The target is a PRC-barrel domain-containing protein from Candidatus Bathyarchaeota, possibly a single domain of it.

Target sequence: MKVGKLNGMSVITSDAYTLGEVDGAHTDINTWNITHLDIDLTKEATAELGFKKPFLGALTVCLPISAVEKVGDVITLNRTLLELKNLKECNAE

Starting nanobody, numbered sequentially along the chain: QVQLQESGGGLVQTGGSLRLSCKASGRTSGIIVVAWSRQAPGKQREFVASIFYSDDTTYYSGSVKGRFTVSRDNAKETVYLQMNDLKPEDSAVYYCAALALDRGYGRYRLILYWGRGTQVTVSS

Predicted structure:
């Protein structure tokens, strides 16, 4: 799959929540492995994960690739929404 | 559009078993995952189990793992929840939900459909 096709893909938790959409990825340039997906959270996921709603735009979090179960028409995760409460905002380059 | 119809709830003694069914009808080809959740009076709804249609991968909450099994019969458009070794704390209204990819004109989006719920009561 082309890496650029990941952008805009919906991300689904193991308990069937829509987490958000891919907005990019972080890569370790020494290995060329993707390490994290940048996920623009839905409003529902933002609230459920305990983040404050941003005044402008969507909140973006860094999802480790280890949470990804499968990439198909959507990206499916091997984590429930609750298991993702420790995700951090993706503010770094 | 997807309609979900749950059945199989009822009254059962501690240690007993029930099998819930969630029959899907309508435009079911877009279903990605069916999840069971439950809600007891005065408590928040909690995740029970799910099955992903692409490869039948299943997930369980810790409270039911080893006792409950989710499965599906694709020909019947039905997802089952086999509940064994039932305990009083399993008493709740059980809901199925389907997350479906709706490929409307020129676009697609994810839509969550809910069943009406079925009561499970486990007596001591």
């Amino acid at each position: 799959m082309k890496v650029g096709k990941l952008n805009g893909m919906s991300v689904i938790t193991s308990d069937a929540y829509t987490l958000g959409e891919v907005d990019g990825a972080h890569t370790d340039i020494n290995t060329w492995n993707i390490t994290h997906l940048d996920i623009d959270l839905t409003k529902e996921a933002t609230a459920e994960l305990g983040f404050k709603k941003p005044f402008l735009g969507a909140l973006t979090v860094c999802l480790p690739i280890s949470a990804v179960e499968k990439v198909g028409d959507v990206i499916t995760l091997n984590r429930t929404l609750l298991e993702l409460k420790n995700l951090k905002e993706c503010n770094a380059e | 559009q997807v309609q979900l119809q749950e059945s199989g709830g009822g009254l059962v003694q501690t240690g007993g078993s029930l099998r819930l069914s969630c029959k899907a009808s309508g435009r079911t080809s877009g279903i990605i995952v069916v999840a069971w959740s439950r809600q007891a009076p005065g408590k928040q709804r909690e995740f029970v189990a799910s099955i992903f249609y692409s490869d039948d991968t299943t997930y369980y909450s810790g409270s039911v793992k080893g006792r409950f099994t989710v499965s599906r019969d694709n020909a019947k458009e039905t997802v089952y929840l086999q509940m064994n070794d039932l305990k009083p704390e399993d008493s709740a209204v059980y809901y199925c939900a389907a997350l479906a990819l709706d490929r409307g004109y020129g676009r697609y989006r994810l839509i969550l459909y809910w069943g009406r719920g079925t009561q499970v009561t486990v007596s001591s």

Nothing here was measured: all structures and effects on binding are a model's predictions.

## Candidate 1

Is the R103->N + L110->S variant predicted to outbind the starting design?

Result: No, it underperforms. Both positions lie in the binder's CDR3. R103 forms a salt bridge with target D73, while the shorter, neutral asparagine makes no steady contact. L110 packs against target I12; serine hydrogen-bonds to target T18 instead. That bond and new packing of binder L101 on target V74 apparently do not repay the losses.

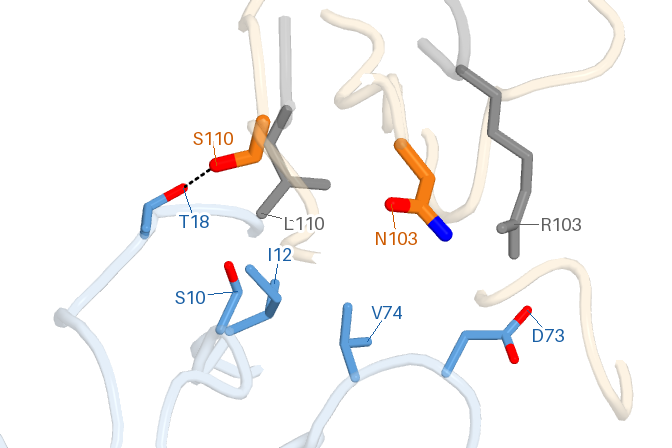
L110->S and R103->N near target I12, T18 and D73, with old side chains gray, new ones orange and target residues blue. Here and below, any dashes link polar atoms that lie close in one sampled model; the discussion ignores those that don't recur across predictions.

## Candidate 2

L101->R + D102->I: keep or toss, going by predicted binding?

Result: Keep; binding improves. In CDR3, L101 only grazes target D73, whereas arginine forms a salt bridge with it. Position 102 has no steady contact either way, though removing its negative charge may help near an acidic partner. Binder L99 also gains packing on target A16, and binder L112 on target Y17. Both substitutions join the running best.

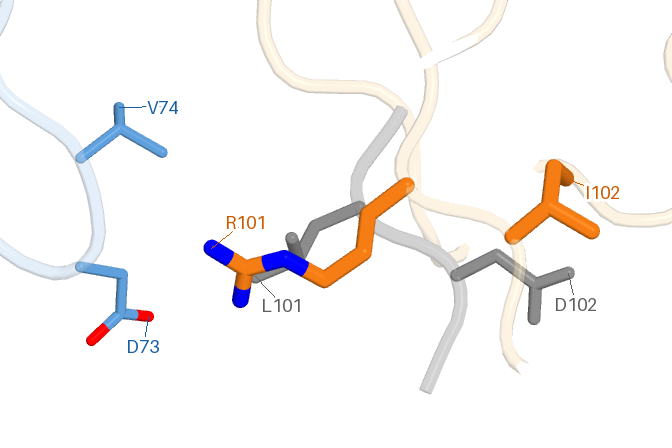
L101->R and D102->I with target D73 and V74.

## Candidate 3

Quick check on V33->G + F52->S: predicted gain, loss, or wash?

Result: A large loss. V33 in CDR1 rests on target A16, and F52 in CDR2 covers target I12, S14 and T76. With glycine and serine, the model cannot place the binder reliably. Stripping away so much nonpolar surface probably undermines the interface.

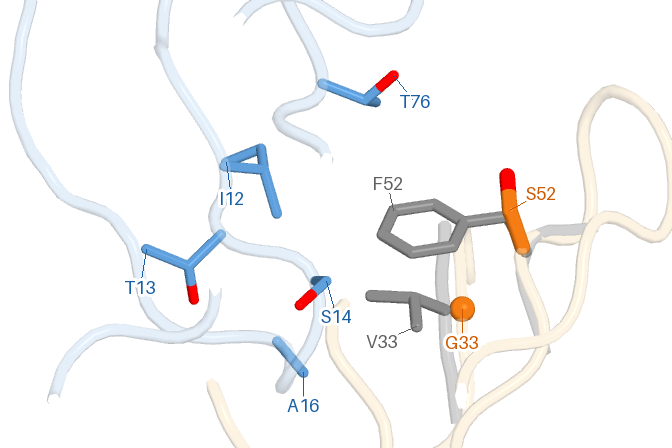
F52->S and V33->G laid onto the earlier design's pose, with target I12, S14, A16 and T76.

## Candidate 4

In modelled binding, is L99->M + Y108->M an improvement or a regression over the running best?

Result: A large regression. In CDR3, L99 packs on target I12 and A16. Methionine keeps I12 but trades A16 for target Y17, which binder L112 stops contacting. Position 108 has no steady contact before or after. These modest shifts do not explain so large a drop.

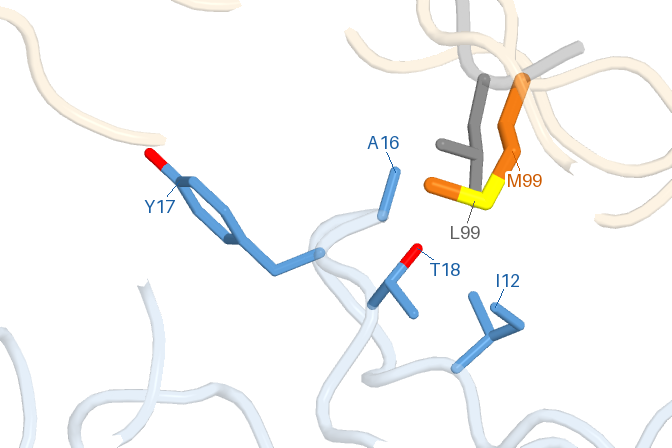
L99->M with target I12, A16, Y17 and T18.

## Candidate 5

Does D55->S + L99->Y leave predicted binding better or worse than the running best?

Result: Far worse. D55 in CDR2 pairs with target K70 in a salt bridge, which neutral serine cannot form. Tyrosine puts a bulky ring where L99 meets target I12 and A16. The variant has no dependable pose, and lost charge, crowding or both could be responsible.

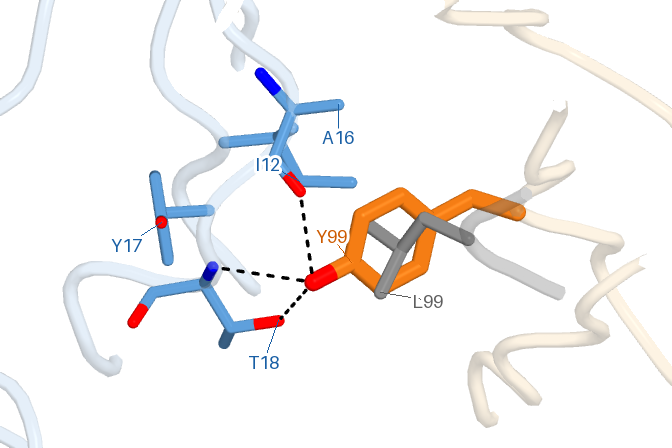
L99->Y with target I12, A16, Y17 and T18.

## Candidate 6

Is the V33->W + Y59->N variant expected to outperform the running best at binding?

Result: No, it falls far behind. Tryptophan may be too large for the place where binder V33 meets target A16. In CDR2, asparagine lacks the broad ring that Y59 lays against target S14 and N78. The model settles on no convincing arrangement for the complex.

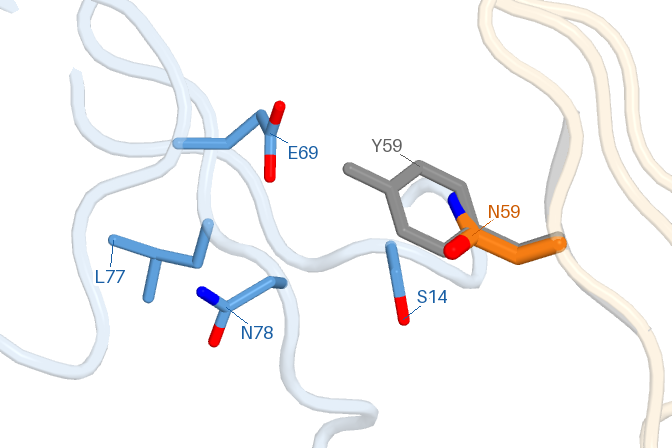
Y59->N laid onto the earlier design's pose, with target S14, E69, L77 and N78.

## Candidate 7

V33->S + Y108->N: keep or toss, on computed binding?

Result: Toss; binding worsens sharply, and the pose becomes uncertain. Serine replaces the nonpolar contact of binder V33 on target A16 with a small polar group. Binder Y108 has no steady contact to lose, which points toward position 33, although the tyrosine could be supporting the shape of CDR3.

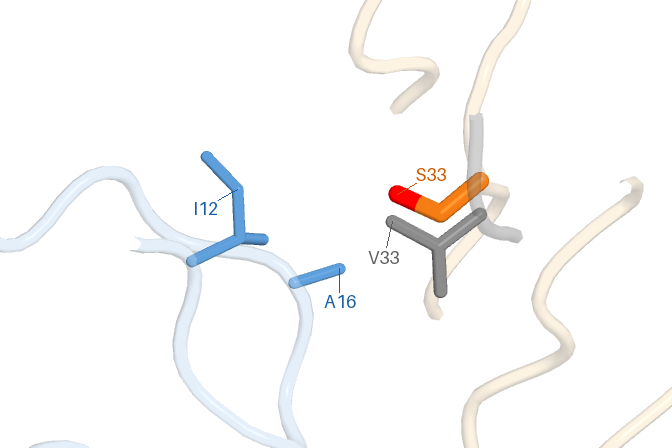
V33->S with target I12 and A16.

## Candidate 8

Is L110->M + L112->I a predicted gain, loss, or wash?

Result: A loss. In CDR3, L110 only brushes target S10, I12 and T18, and methionine packs against them more fully. Meanwhile, L112 lies on target Y17, but isoleucine, which branches closer to the backbone, merely skims target A16. Fuller contact at one position does not guarantee a better design.

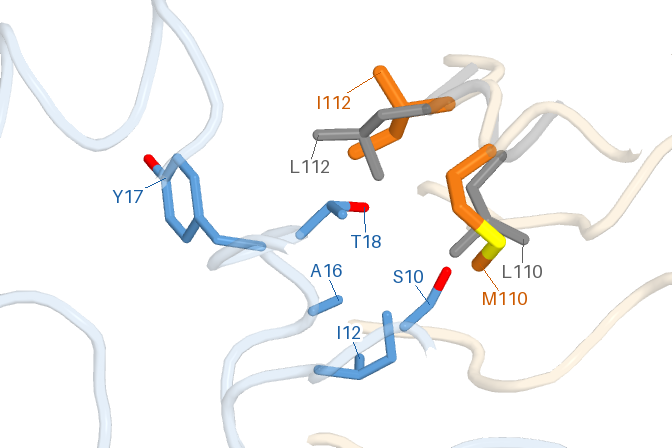
L110->M and L112->I with target S10, I12, A16, Y17 and T18.

## Candidate 9

For predicted binding, is S54->Q + L110->I an improvement or a regression?

Result: A regression. In CDR2, the longer glutamine packs against target K70, which S54 hardly reaches. Isoleucine at 110 stays as loosely engaged with target S10, I12 and T18 as leucine, also grazing target V74. Binder R101 gains packing on target D73, while binder L112 leaves target Y17. These mixed changes offer no clear cause.

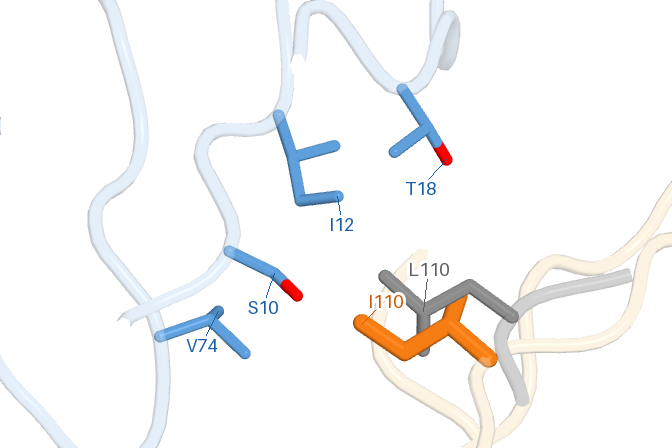
L110->I with target S10, I12, T18 and V74.

## Candidate 10

With G104->A + L112->D, is the binder expected to hold the target better or worse than the running best?

Result: Neither; binding looks about equal. Position 104 in CDR3 has no steady contact either way, and aspartate at 112 gives up leucine's packing on target Y17. Binder F47 loses target T80 and binder L99 loses target A16, but binder L110 settles onto target S10 and T18, perhaps compensating. The Y17 contact appears dispensable here. The running best stays unchanged.

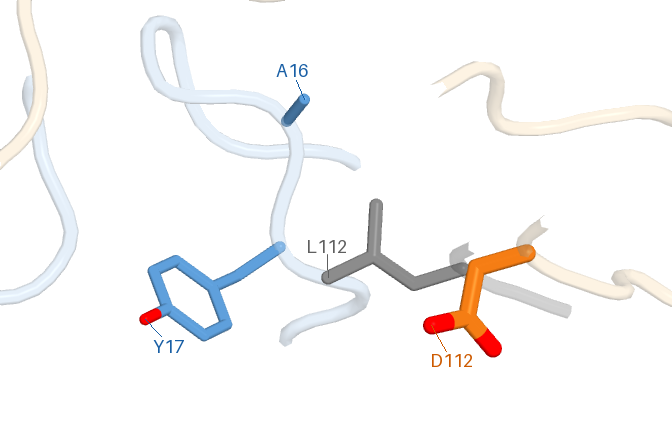
L112->D with target A16 and Y17.

## Candidate 11

Does the I32->V + Y59->Q variant outperform the running best in modelled binding?

Result: No, it underperforms badly, with no reliable pose. I32 in CDR1 packs on target V74, and valine is a carbon shorter. Glutamine removes the ring of binder Y59 from target S14 and N78. As with candidate 6, losing that ring is a plausible cause, but neither variant isolates it.

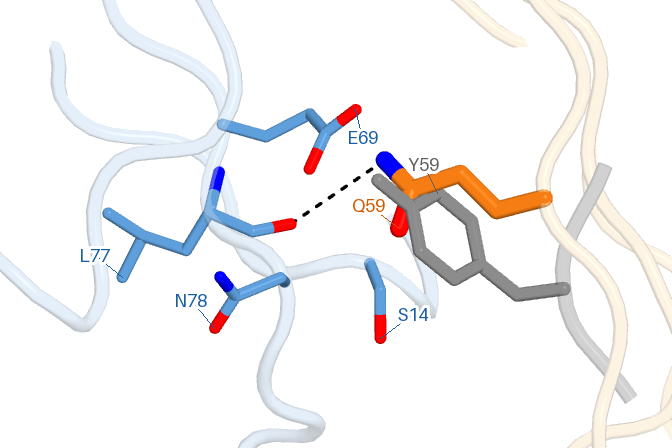
Y59->Q with target S14, E69, L77 and N78.

## Candidate 12

A35->V + L99->G: keep or toss, as far as predicted binding goes?

Result: Toss; binding is much worse, and the binder's placement is in doubt. A35 in CDR1 lightly touches target D15 and A16, and valine adds branched bulk there. Glycine at 99 removes the side chain facing target I12 and A16, which may leave a gap and loosen CDR3.

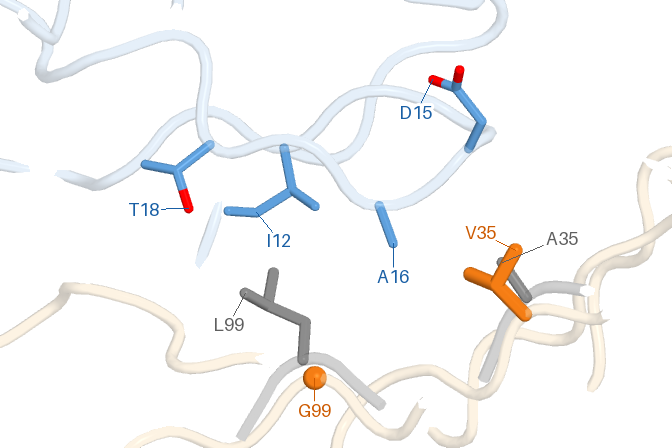
A35->V and L99->G with target I12, D15, A16 and T18.

## Candidate 13

Quick check on A35->K + Y53->F: computed gain, loss, or wash?

Result: A gain. Where binder A35 makes only glancing contact, the long, flexible lysine hydrogen-bonds to the backbone of target D15 and packs on target A16. Position 53 in CDR2 has no steady contact with or without its hydroxyl. Binder L99 loses target A16, and binder L112 loses target Y17. The new bond may explain the gain, though an indirect effect of F53 is possible. Both substitutions are carried forward.

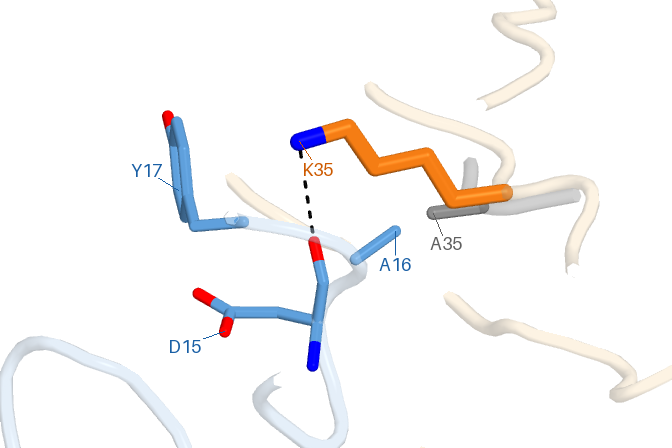
A35->K with target D15, A16 and Y17.

## Candidate 14

In predicted binding, is I32->R + Y108->K an improvement or a regression over the running best?

Result: A large regression. Binder I32 packs on target V74; arginine instead lies against target D73 and forms a salt bridge. Binder Y108, which hydrogen-bonds to target S10 in the running best, gives way to a lysine that packs on target G8 and makes a backbone hydrogen bond with S10. The added charge pair seemingly cannot replace the hydrophobic contact, the tyrosine, or both.

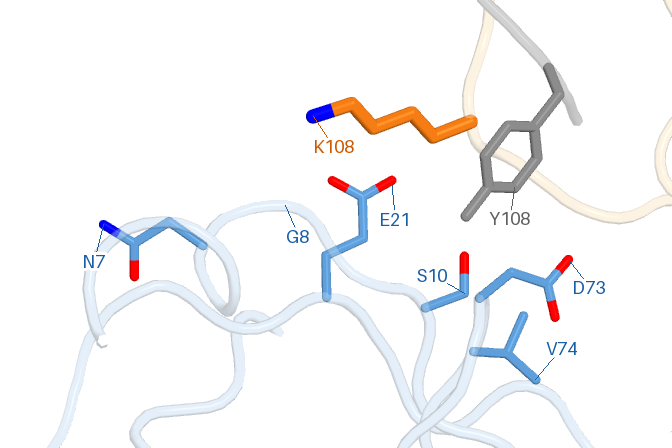
Y108->K with target G8, S10, E21 and D73.

## Candidate 15

Does F52->S + R101->S leave modelled binding better or worse?

Result: Far worse, and the model finds no trustworthy pose. Binder F52 loses the ring that spans target I12, S14 and T76. Binder R101, here hydrogen-bonded to the backbone of target D73, loses its reach and charge. F52->S also appears in candidate 3, which strengthens the suspicion that the ring matters.

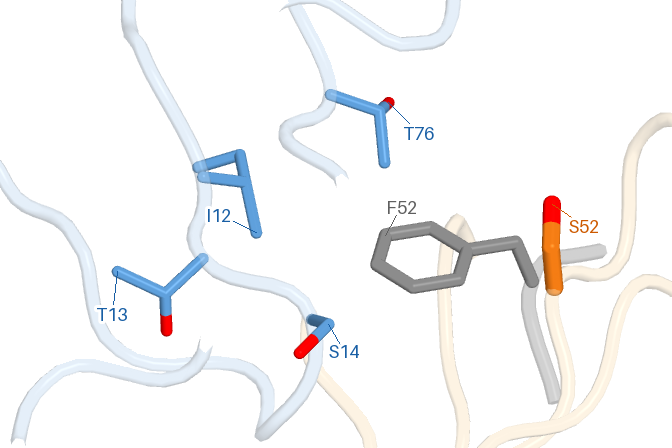
F52->S with target I12, T13, S14 and T76.

## Candidate 16

Is the S50->H + R107->M variant predicted to outperform the running best?

Result: No, it does far worse and cannot be positioned with confidence. S50 in CDR2 hydrogen-bonds to the backbone of target S14, and a histidine ring may not fit so close to the main chain. R107 in CDR3 has no steady contact, making position 50 the likelier cause.

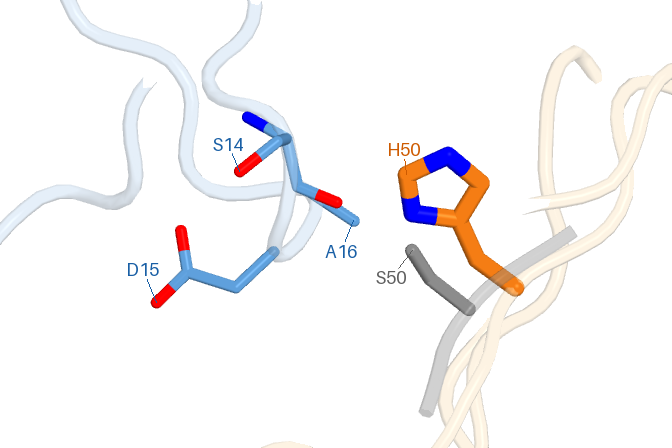
S50->H with target S14, D15 and A16.

## Candidate 17

K35->A + L99->N: keep or toss, by expected binding?

Result: Keep; binding improves. Restoring alanine at binder position 35 gives up lysine's backbone bond to target D15 and its contact with target A16, leaving simple packing on D15. At 99, leucine's packing on target I12 is replaced by asparagine's hydrogen bonds to target T18 and the backbone of A16. Binder L112 packs on target A16 and Y17, while binder Y108 loses its bond to target S10. Asparagine is close to leucine in size and can bond to this strand, which may explain why it fares better than methionine, tyrosine or glycine. Both substitutions are kept.

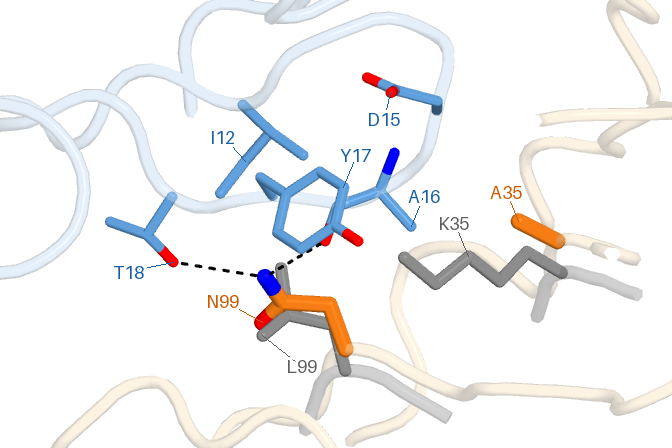
L99->N and K35->A with target I12, D15, A16, Y17 and T18.

## The overall best

Candidate 17 is the overall best, with far better predicted binding than the start and a confidently modelled interface. It differs from the starting nanobody by Y53->F + L99->N + L101->R + D102->I.

Its sequence: QVQLQESGGGLVQTGGSLRLSCKASGRTSGIIVVAWSRQAPGKQREFVASIFFSDDTTYYSGSVKGRFTVSRDNAKETVYLQMNDLKPEDSAVYYCAANARIRGYGRYRLILYWGRGTQVTVSS

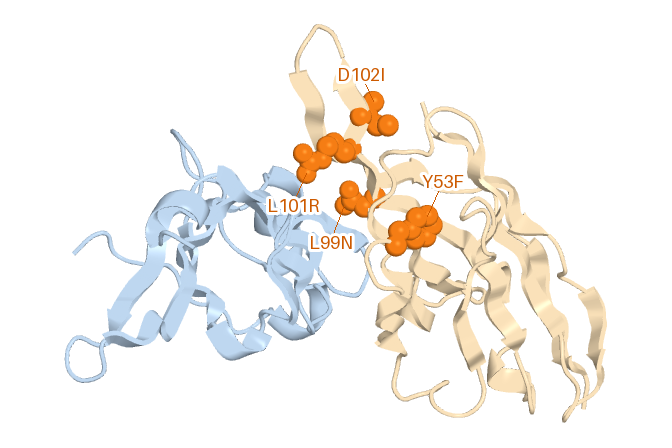
The whole final complex, with the target pale blue, the binder pale orange and side chains that differ from the start as orange spheres.

## What this target wants

The predictions favor a binder that covers the target's strand and loop from I12 to T18 with nonpolar packing and well-placed hydrogen bonds. Because substitutions came in pairs, each positional preference is an inference.

For packing, they favor aromatic rings at binder 52, over target I12, S14 and T76, and at binder 59, where tyrosine lies on target S14 and N78 and bonds to E69. Aliphatic side chains suit binder I32 against target V74, V33 against A16, and L110 against S10 and I12. Binder framework residues F47, on target D15 and T80, and W114, on target Y17, extend the interface but were never varied.

For polar contacts, they favor a small serine at binder 50 for the backbone of target S14, asparagine at 99 for target T18 and the A16 backbone, and an acid at 55 opposite target K70. Arginine at binder 101 arrives with a predicted gain, though its contact with target D73 is not among the final design's main ones. Binder 35 accommodates alanine or lysine, and 112 can tolerate aspartate.

The predictions argue against removing the rings at binder 52 and 59, shrinking or greatly enlarging 33, putting a charge at 32, and adding bulk at 50 or 99. Replacing binder L110 or Y108 also accompanies worse predicted binding every time, even though Y108 touches the target only in some designs.